Engineer: How does a nanobody grip a surface that mixes oily side chains with charges of both signs? That is the problem at this site on an HD-GYP domain-containing protein from Magnetospirillum moscoviense.

Target sequence: MNGTGYPFGWTAERIDTETRILTMCDIFQALCQIRPYRGRLPVDDVVAIMQTMVTAGELDPSIFRVVLANRTELYKIAIREGMEAG

Starting nanobody: QVQLQESGGGLVQPGGSLRLSCAASGRSGYIVTLGWFRQAPGKGREFVASIDYPSGGTDYTDSVKGRFTISRDNAKNTMYLQMNNLKPEDTATYYCARLELIYTGGRYSFYDHWGQGTQVTVSS

A model of the two together, with the target as the first chain:
Amino acid sequence: MNGTGYPFGWTAERIDTETRILTMCDIFQALCQIRPYRGRLPVDDVVAIMQTMVTAGELDPSIFRVVLANRTELYKIAIREGMEAG
Amino acid sequence: QVQLQESGGGLVQPGGSLRLSCAASGRSGYIVTLGWFRQAPGKGREFVASIDYPSGGTDYTDSVKGRFTISRDNAKNTMYLQMNNLKPEDTATYYCARLELIYTGGRYSFYDHWGQGTQVTVSS
Repeated sequence: MNGTGYPFGWTAERIDTETRILTMCDIFQALCQIRPYRGRLPVDDVVAIMQTMVTAGELDPSIFRVVLANRTELYKIAIREGMEAG
Repeated sequence: QVQLQESGGGLVQPGGSLRLSCAASGRSGYIVTLGWFRQAPGKGREFVASIDYPSGGTDYTDSVKGRFTISRDNAKNTMYLQMNNLKPEDTATYYCARLELIYTGGRYSFYDHWGQGTQVTVSS
């Protein structure tokens, strides 16, 4: 056991991968929110900002490629969920 | 912590020009947008201009289009507002702002950082 408190059989790599996916989704969803003083960022600006985070080593490039490939549908979902919650 | 400091304000006659600067230090999250806002006495703070961080795309409120130009120098971590053909209705305290995406309370959300403001007065 690596001292993290996770169940036996989990590895740091597996846990890191799930965390990277959740972080990617959280950041995408957050960037799709209405800005405090302007409307929403267009989806192309959302992914452009995330690309800078990938280039800086802060987001997983392989996971981001999936987000990028599906950006239009993910954006529609993020906007719809924000309206329903609001 | 993030600190924003405006400079370049002052008193100018109608038709004159000023260049505002906003020097920034620090970073608490991911930079999204840089902007200028203004507030005249007894009024709310209103949007003037913005520049999106990665794309460089700009936007302006209608009343300043063609007269004001936002720009940035990333090497100096400084943003500028060139204000030409100033009018009395441009009189206000001008604030620079940096919109960041920050992680707080278990989620990511937008957060605005503000400068202290610099006074621009357009009067004969």

Analyst: The site combines helices with neighbouring loops. Every structure and change in binding here is computed, not measured. Numbering runs sequentially along each chain, without an antibody scheme. Each step mutates the binder and is compared with the reference, the best design so far.

Engineer: What does p.Phe110Trp do in CDR3?

Analyst: It ranks worse. The binder's Phe110 rests against the target's Leu31 and the stretch from Gln33 to Pro36. With tryptophan, no reliable binding arrangement emerges, so the larger ring may not fit.

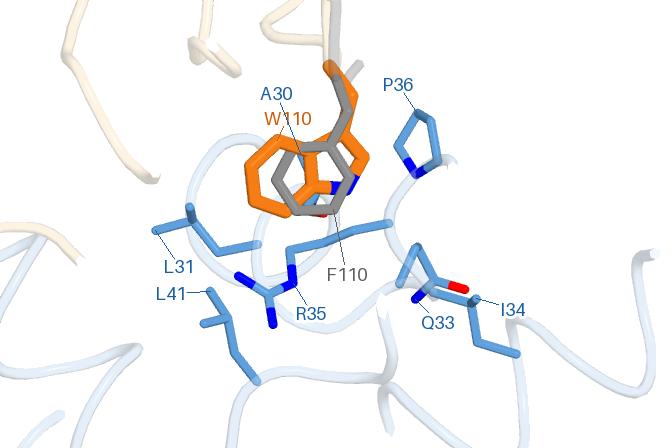
Close-up of p.Phe110Trp by target Leu31 and Gln33 to Pro36, with the old side chain gray, the new one orange and target residues blue. Dashes in these pictures mark polar contacts in a single prediction; the text goes by what most predictions agree on, which may be fewer bonds.

Engineer: And p.Tyr30Leu, in CDR1?

Analyst: The ranking is about the same. Tyrosine lies against target Met53 and Glu58, whereas leucine meets Ile49, Thr52 and Met53. The pose shifts, adding contacts with target Tyr37 but losing the salt bridge from binder Asp52 to target Arg35. These exchanges seem to cancel.

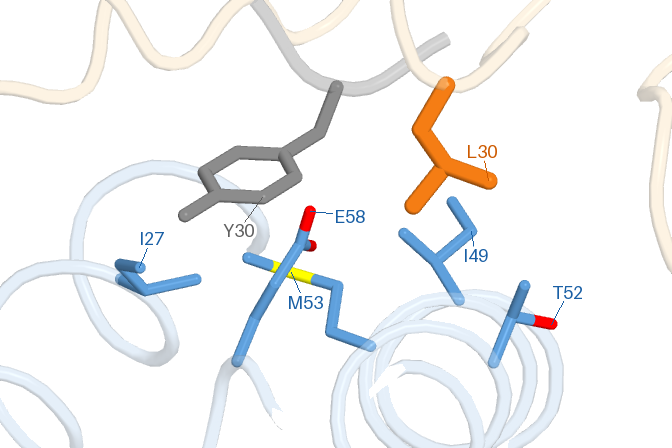
The p.Tyr30Leu mutation near target Ile49, Thr52, Met53 and Glu58.

Engineer: How does p.Asp112Leu fare in CDR3?

Analyst: It underperforms in silico. Aspartate touches target Pro36, while leucine contacts Tyr37 instead. Despite new backbone hydrogen bonds elsewhere, the binder loses its Arg35 salt bridge and the contact between its Leu101 and target Leu31, which may outweigh the gains.

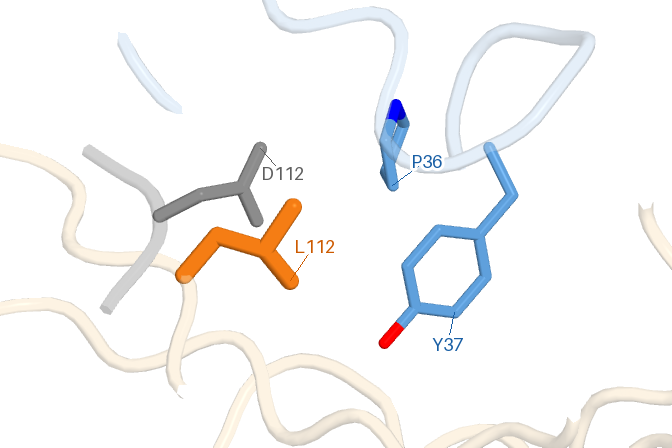
The p.Asp112Leu mutation beside target Pro36 and Tyr37.

Engineer: What about p.Tyr30Ser?

Analyst: The predicted effect is neutral. Serine only grazes target Met53 and Glu58, where tyrosine makes real contact, so the ring appears dispensable in this design.

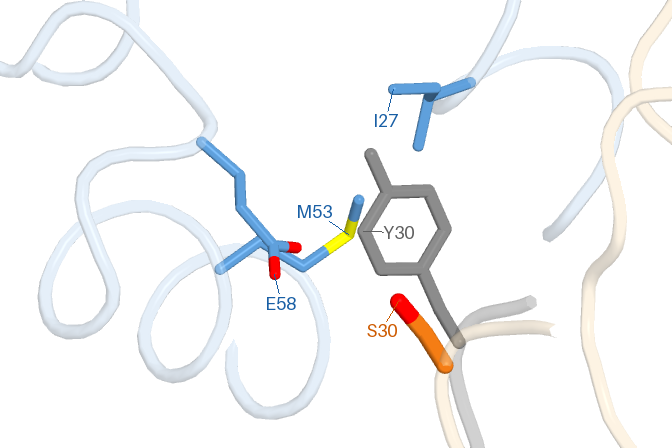
The p.Tyr30Ser mutation with target Ile27, Met53 and Glu58.

Engineer: What happens with p.Leu101Asp, in CDR3?

Analyst: It ranks far worse. Leucine sits against a hydrophobic patch formed by target Ile27, Ala30 and Leu31, and the aspartate variant has no dependable pose. Burying a carboxylate there would probably strip away its water without supplying a partner.

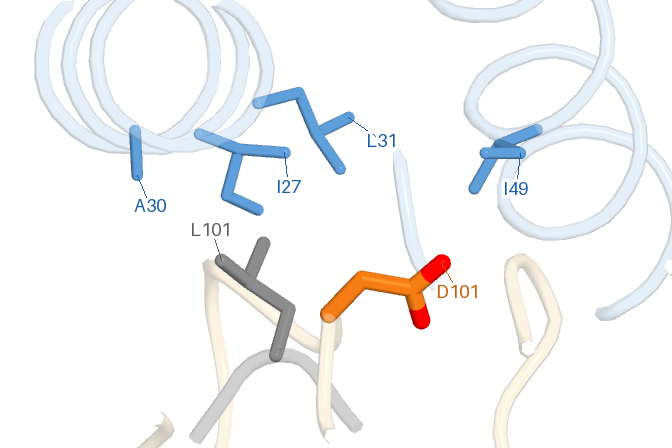
The p.Leu101Asp variant laid onto the earlier design's pose, with target Ile27, Ala30, Leu31 and Ile49.

Engineer: How about p.Val32Met, in CDR1?

Analyst: The predicted effect is negative. Valine touches target Leu41 and Ile49, but methionine keeps only Ile49, and binder Leu99 loses target Pro36. A long, flexible chain may fill this space less well than a compact, branched one.

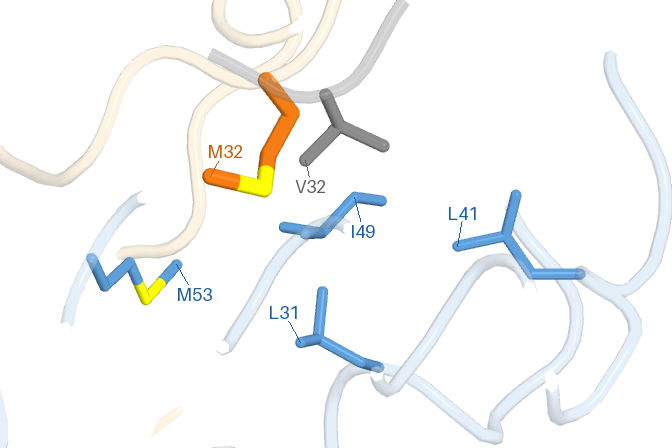
The p.Val32Met mutation among target Leu31, Leu41, Ile49 and Met53.

Engineer: Where does p.Asp52Glu, in CDR2, come out?

Analyst: Roughly level with the reference. Aspartate forms salt bridges with target Arg35 and Arg38, but sits close to the like-charged Asp45. Glutamate gives up those bridges and leans on Leu41 and Asp45, with the charge conflict unresolved. New binder contacts with target Tyr37 and Ala56 may compensate.

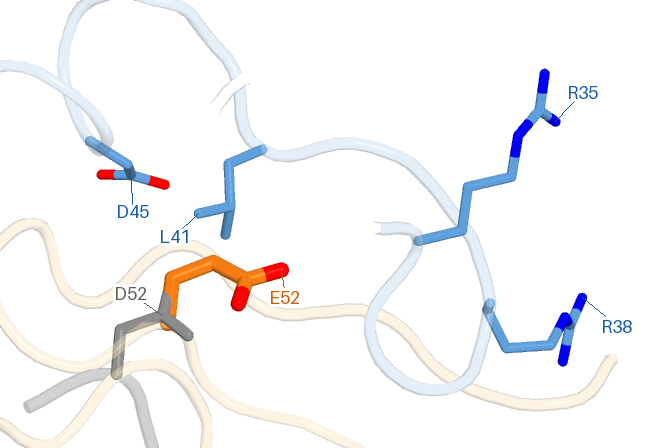
The p.Asp52Glu mutation with target Arg35, Arg38, Leu41 and Asp45.

Engineer: And p.Phe110Met?

Analyst: It ranks about the same. Methionine leaves the target's Gln33 to Pro36 stretch, keeps Leu31 and adds Ala30, while binder Tyr108 gains a hydrogen bond to target Glu58. The position apparently accepts a flexible hydrophobic chain more readily than tryptophan's bulk.

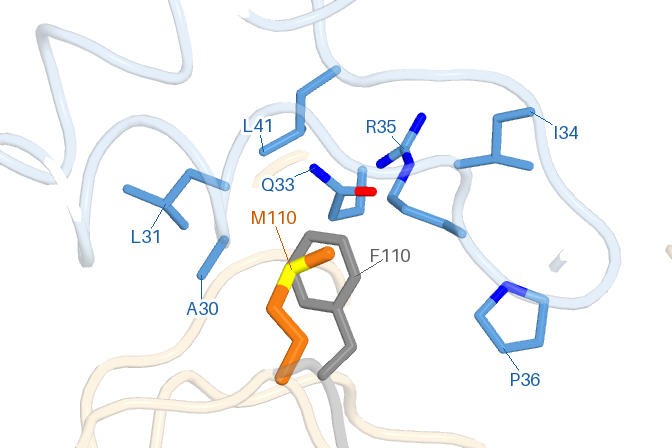
The p.Phe110Met mutation near target Ala30, Leu31 and Gln33 to Pro36.

Engineer: What does p.Ser50Thr do in CDR2?

Analyst: Its predicted effect is negligible. Both hydroxyl-bearing residues hydrogen-bond to target Arg38. Threonine also presses against that arginine, without an evident benefit.

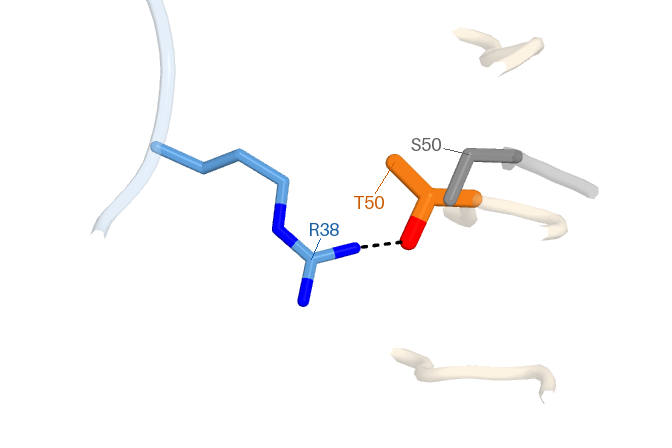
The p.Ser50Thr mutation beside target Arg38.

Engineer: What is the outcome for p.Tyr30Asp?

Analyst: It underperforms badly in silico. Tyrosine's contacts with target Met53 and Glu58 give way to a complex that cannot be placed with confidence. Since leucine and serine are tolerated, the likely trouble is a negative charge near Glu58, rather than loss of the ring.

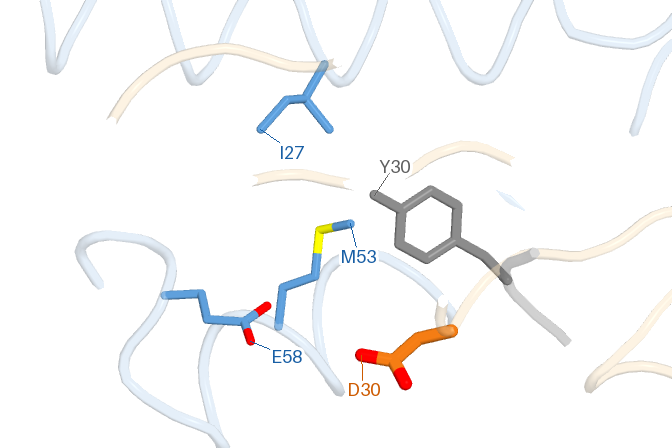
The p.Tyr30Asp mutation with target Ile27, Met53 and Glu58.

Engineer: And p.Val32Ile?

Analyst: It ranks better and becomes the reference. Isoleucine retains valine's contacts with target Leu41 and Ile49, and the pose shifts. Binder Ala97 now touches target Tyr37, and binder Arg98 and Leu99 make backbone hydrogen bonds to it, although the Arg35 salt bridge and the Leu101 contact with target Leu31 disappear. Unlike methionine, isoleucine adds bulk while keeping valine's branching, which plausibly improves the fit.

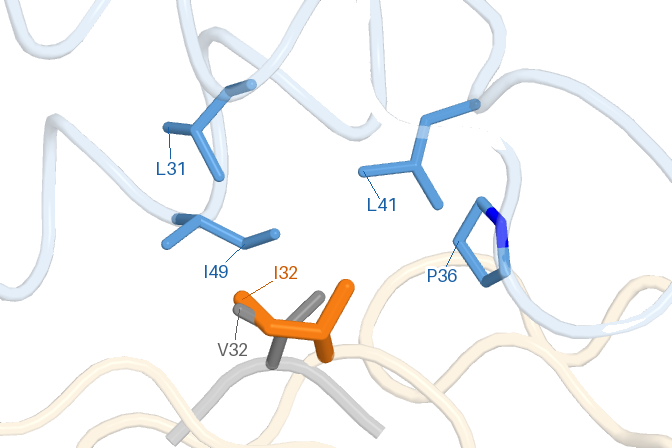
The p.Val32Ile mutation among target Leu31, Pro36, Leu41 and Ile49.

Engineer: How does p.Ala97Leu, in CDR3, compare with that reference?

Analyst: It ranks worse. Alanine nestles against target Tyr37, whereas leucine finds no lasting partner. The pose moves, and binder Thr33 and Phe47 also lose Tyr37. This suggests that the larger side chain crowds the space the target's ring occupies.

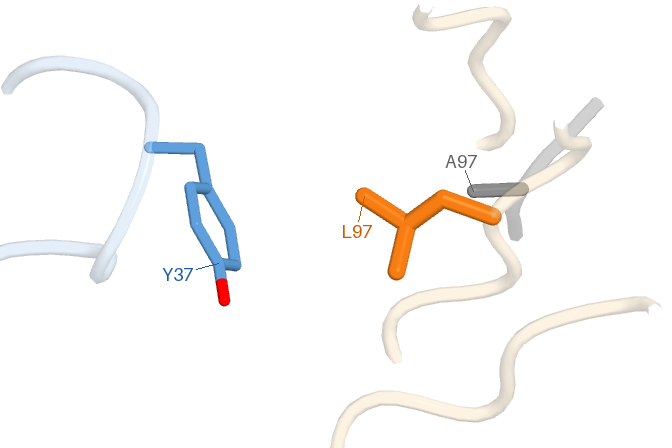
The p.Ala97Leu mutation beside target Tyr37.

Engineer: What about p.Tyr103Phe, also in CDR3?

Analyst: It outperforms the reference in silico and is carried forward. Tyrosine has no stable contact, but phenylalanine settles against target Thr23, Ile27, Met53 and Glu58. Removing the hydroxyl probably makes the ring easier to bury. Binder Ile32 also gains target Leu31 and Ile34, and binder Leu101 recovers Leu31, while binder Tyr108 lets go of target Met53 and Glu58.

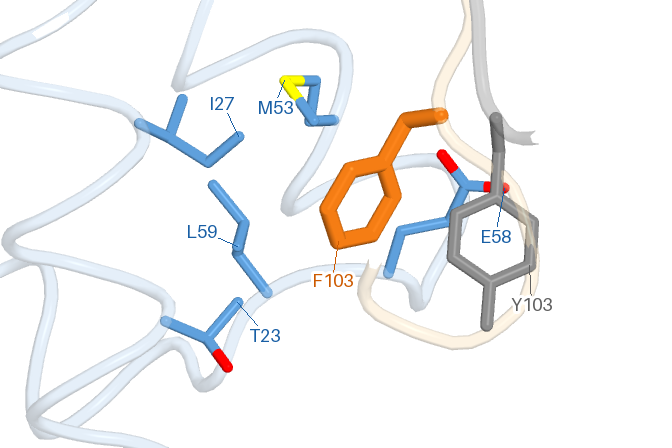
The p.Tyr103Phe mutation with target Thr23, Ile27, Met53, Glu58 and Leu59.

Engineer: What comes of p.Gly35His, in CDR1?

Analyst: The ranking is essentially unchanged. Glycine only brushes target Tyr37, and histidine makes fuller contact. However, binder Thr33, Phe47 and Ala97 all lose that ring, so histidine seems to replace existing packing rather than add to it.

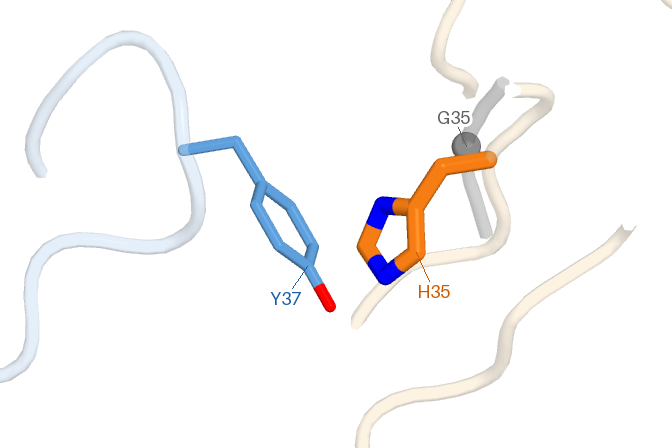
The p.Gly35His mutation beside target Tyr37.

Engineer: And p.Arg98Ser, in CDR3?

Analyst: The predicted effect is negative. The backbone hydrogen bond to target Tyr37 survives, so the local contact does not explain the result. Elsewhere, binder Ile32 loses target Leu31 and Ile34, and binder Tyr30 loses target Thr52. Arginine may help support the loops indirectly.

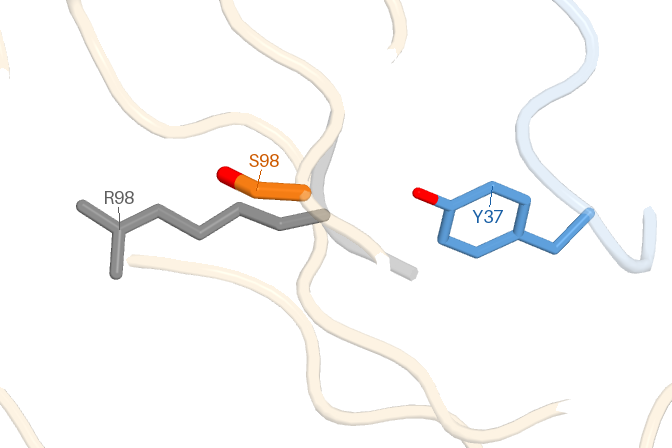
The p.Arg98Ser mutation near target Tyr37.

Engineer: How does p.Asp52Arg fare?

Analyst: The predicted effect is positive, making this the new reference. By this step the binder's aspartate has no salt bridges, only an unfavourable neighbour in target Asp45. Arginine forms a salt bridge with Asp45 and lays its chain along target Leu41 and Pro42. Turning repulsion into attraction, which glutamate cannot do, probably explains the gain.

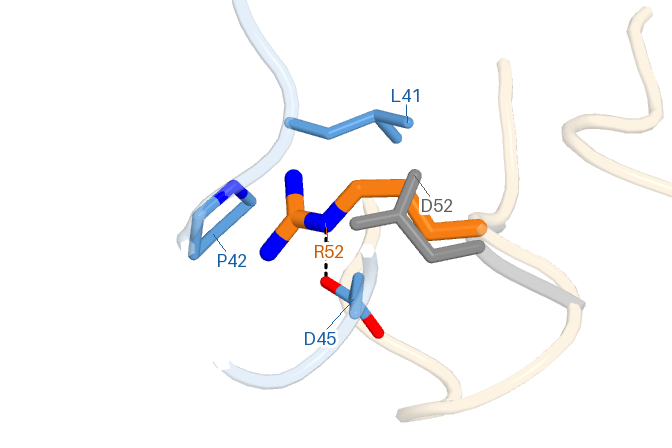
The p.Asp52Arg mutation with target Leu41, Pro42 and Asp45.

Engineer: What does p.Pro54Lys do in CDR2?

Analyst: It ranks on a par with the reference. Proline contacts target Asp45, Ala48 and Ile49. Lysine keeps Ala48 and hydrogen-bonds to target Thr52, apparently an even trade of packing for a polar contact.

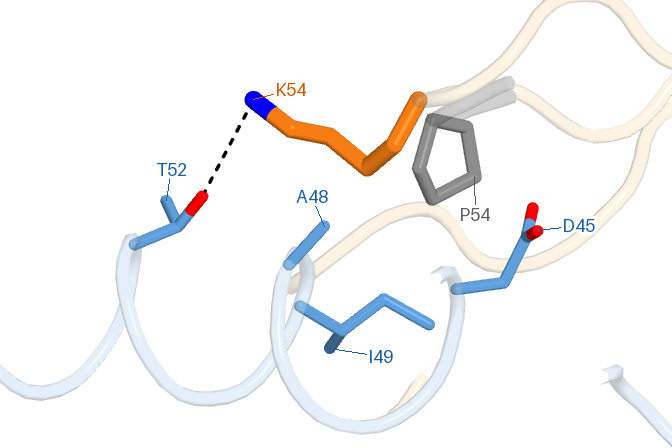
The p.Pro54Lys mutation with target Asp45, Ala48, Ile49 and Thr52.

Engineer: And p.Leu101Gly?

Analyst: The predicted effect is strongly negative. Leucine at this stage lies against target Leu31 and Met53, and glycine holds neither. Binder Tyr108 picks up both, but binder Ile32 loses Leu31 and binder Ser55 loses its backbone hydrogen bond to target Asp45. Together with the aspartate result, this suggests that the position needs a substantial hydrophobic side chain.

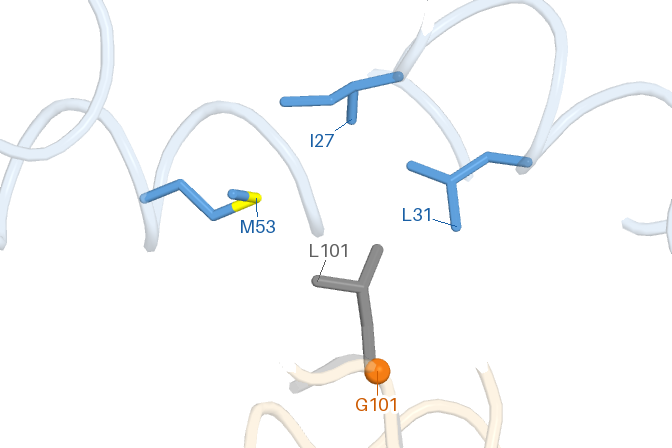
The p.Leu101Gly mutation with target Ile27, Leu31 and Met53.

Engineer: Which design is best overall?

Analyst: The one carrying p.Val32Ile, p.Tyr103Phe and p.Asp52Arg. It ranks far better than the start, and its interface is predicted with confidence.

Final nanobody: QVQLQESGGGLVQPGGSLRLSCAASGRSGYIITLGWFRQAPGKGREFVASIRYPSGGTDYTDSVKGRFTISRDNAKNTMYLQMNNLKPEDTATYYCARLELIFTGGRYSFYDHWGQGTQVTVSS

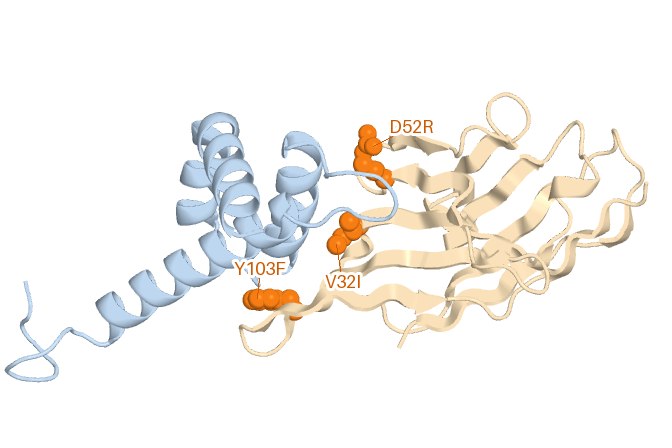
The whole final complex, with the target pale blue, the binder pale orange and side chains that differ from the start as orange spheres.

Engineer: So what does this target want from a binder?

Analyst: The predictions favor well-fitted hydrophobic side chains over the target's Ile27, Leu31, Leu41, Ile49 and Met53. On the binder, that means branched isoleucine at 32, leucine at 101, phenylalanine at 103, and phenylalanine or methionine at 110. They also favor arginine at binder position 52, opposite target Asp45.

The target's Tyr37 is another anchor in the model, surrounded by binder Thr33, Phe37, Phe47 and Ala97 and hydrogen-bonded by the CDR3 backbone. Position 97 appears best kept small, and binder Arg98 and Asp112 are worth retaining. Binder positions 30, 35, 50 and 54 tolerate some substitutions without a predicted gain.

The changes to avoid, on these predictions, are a negative charge at 30 or 101, glycine at 101, methionine at 32, and extra bulk such as leucine at 97 or tryptophan at 110.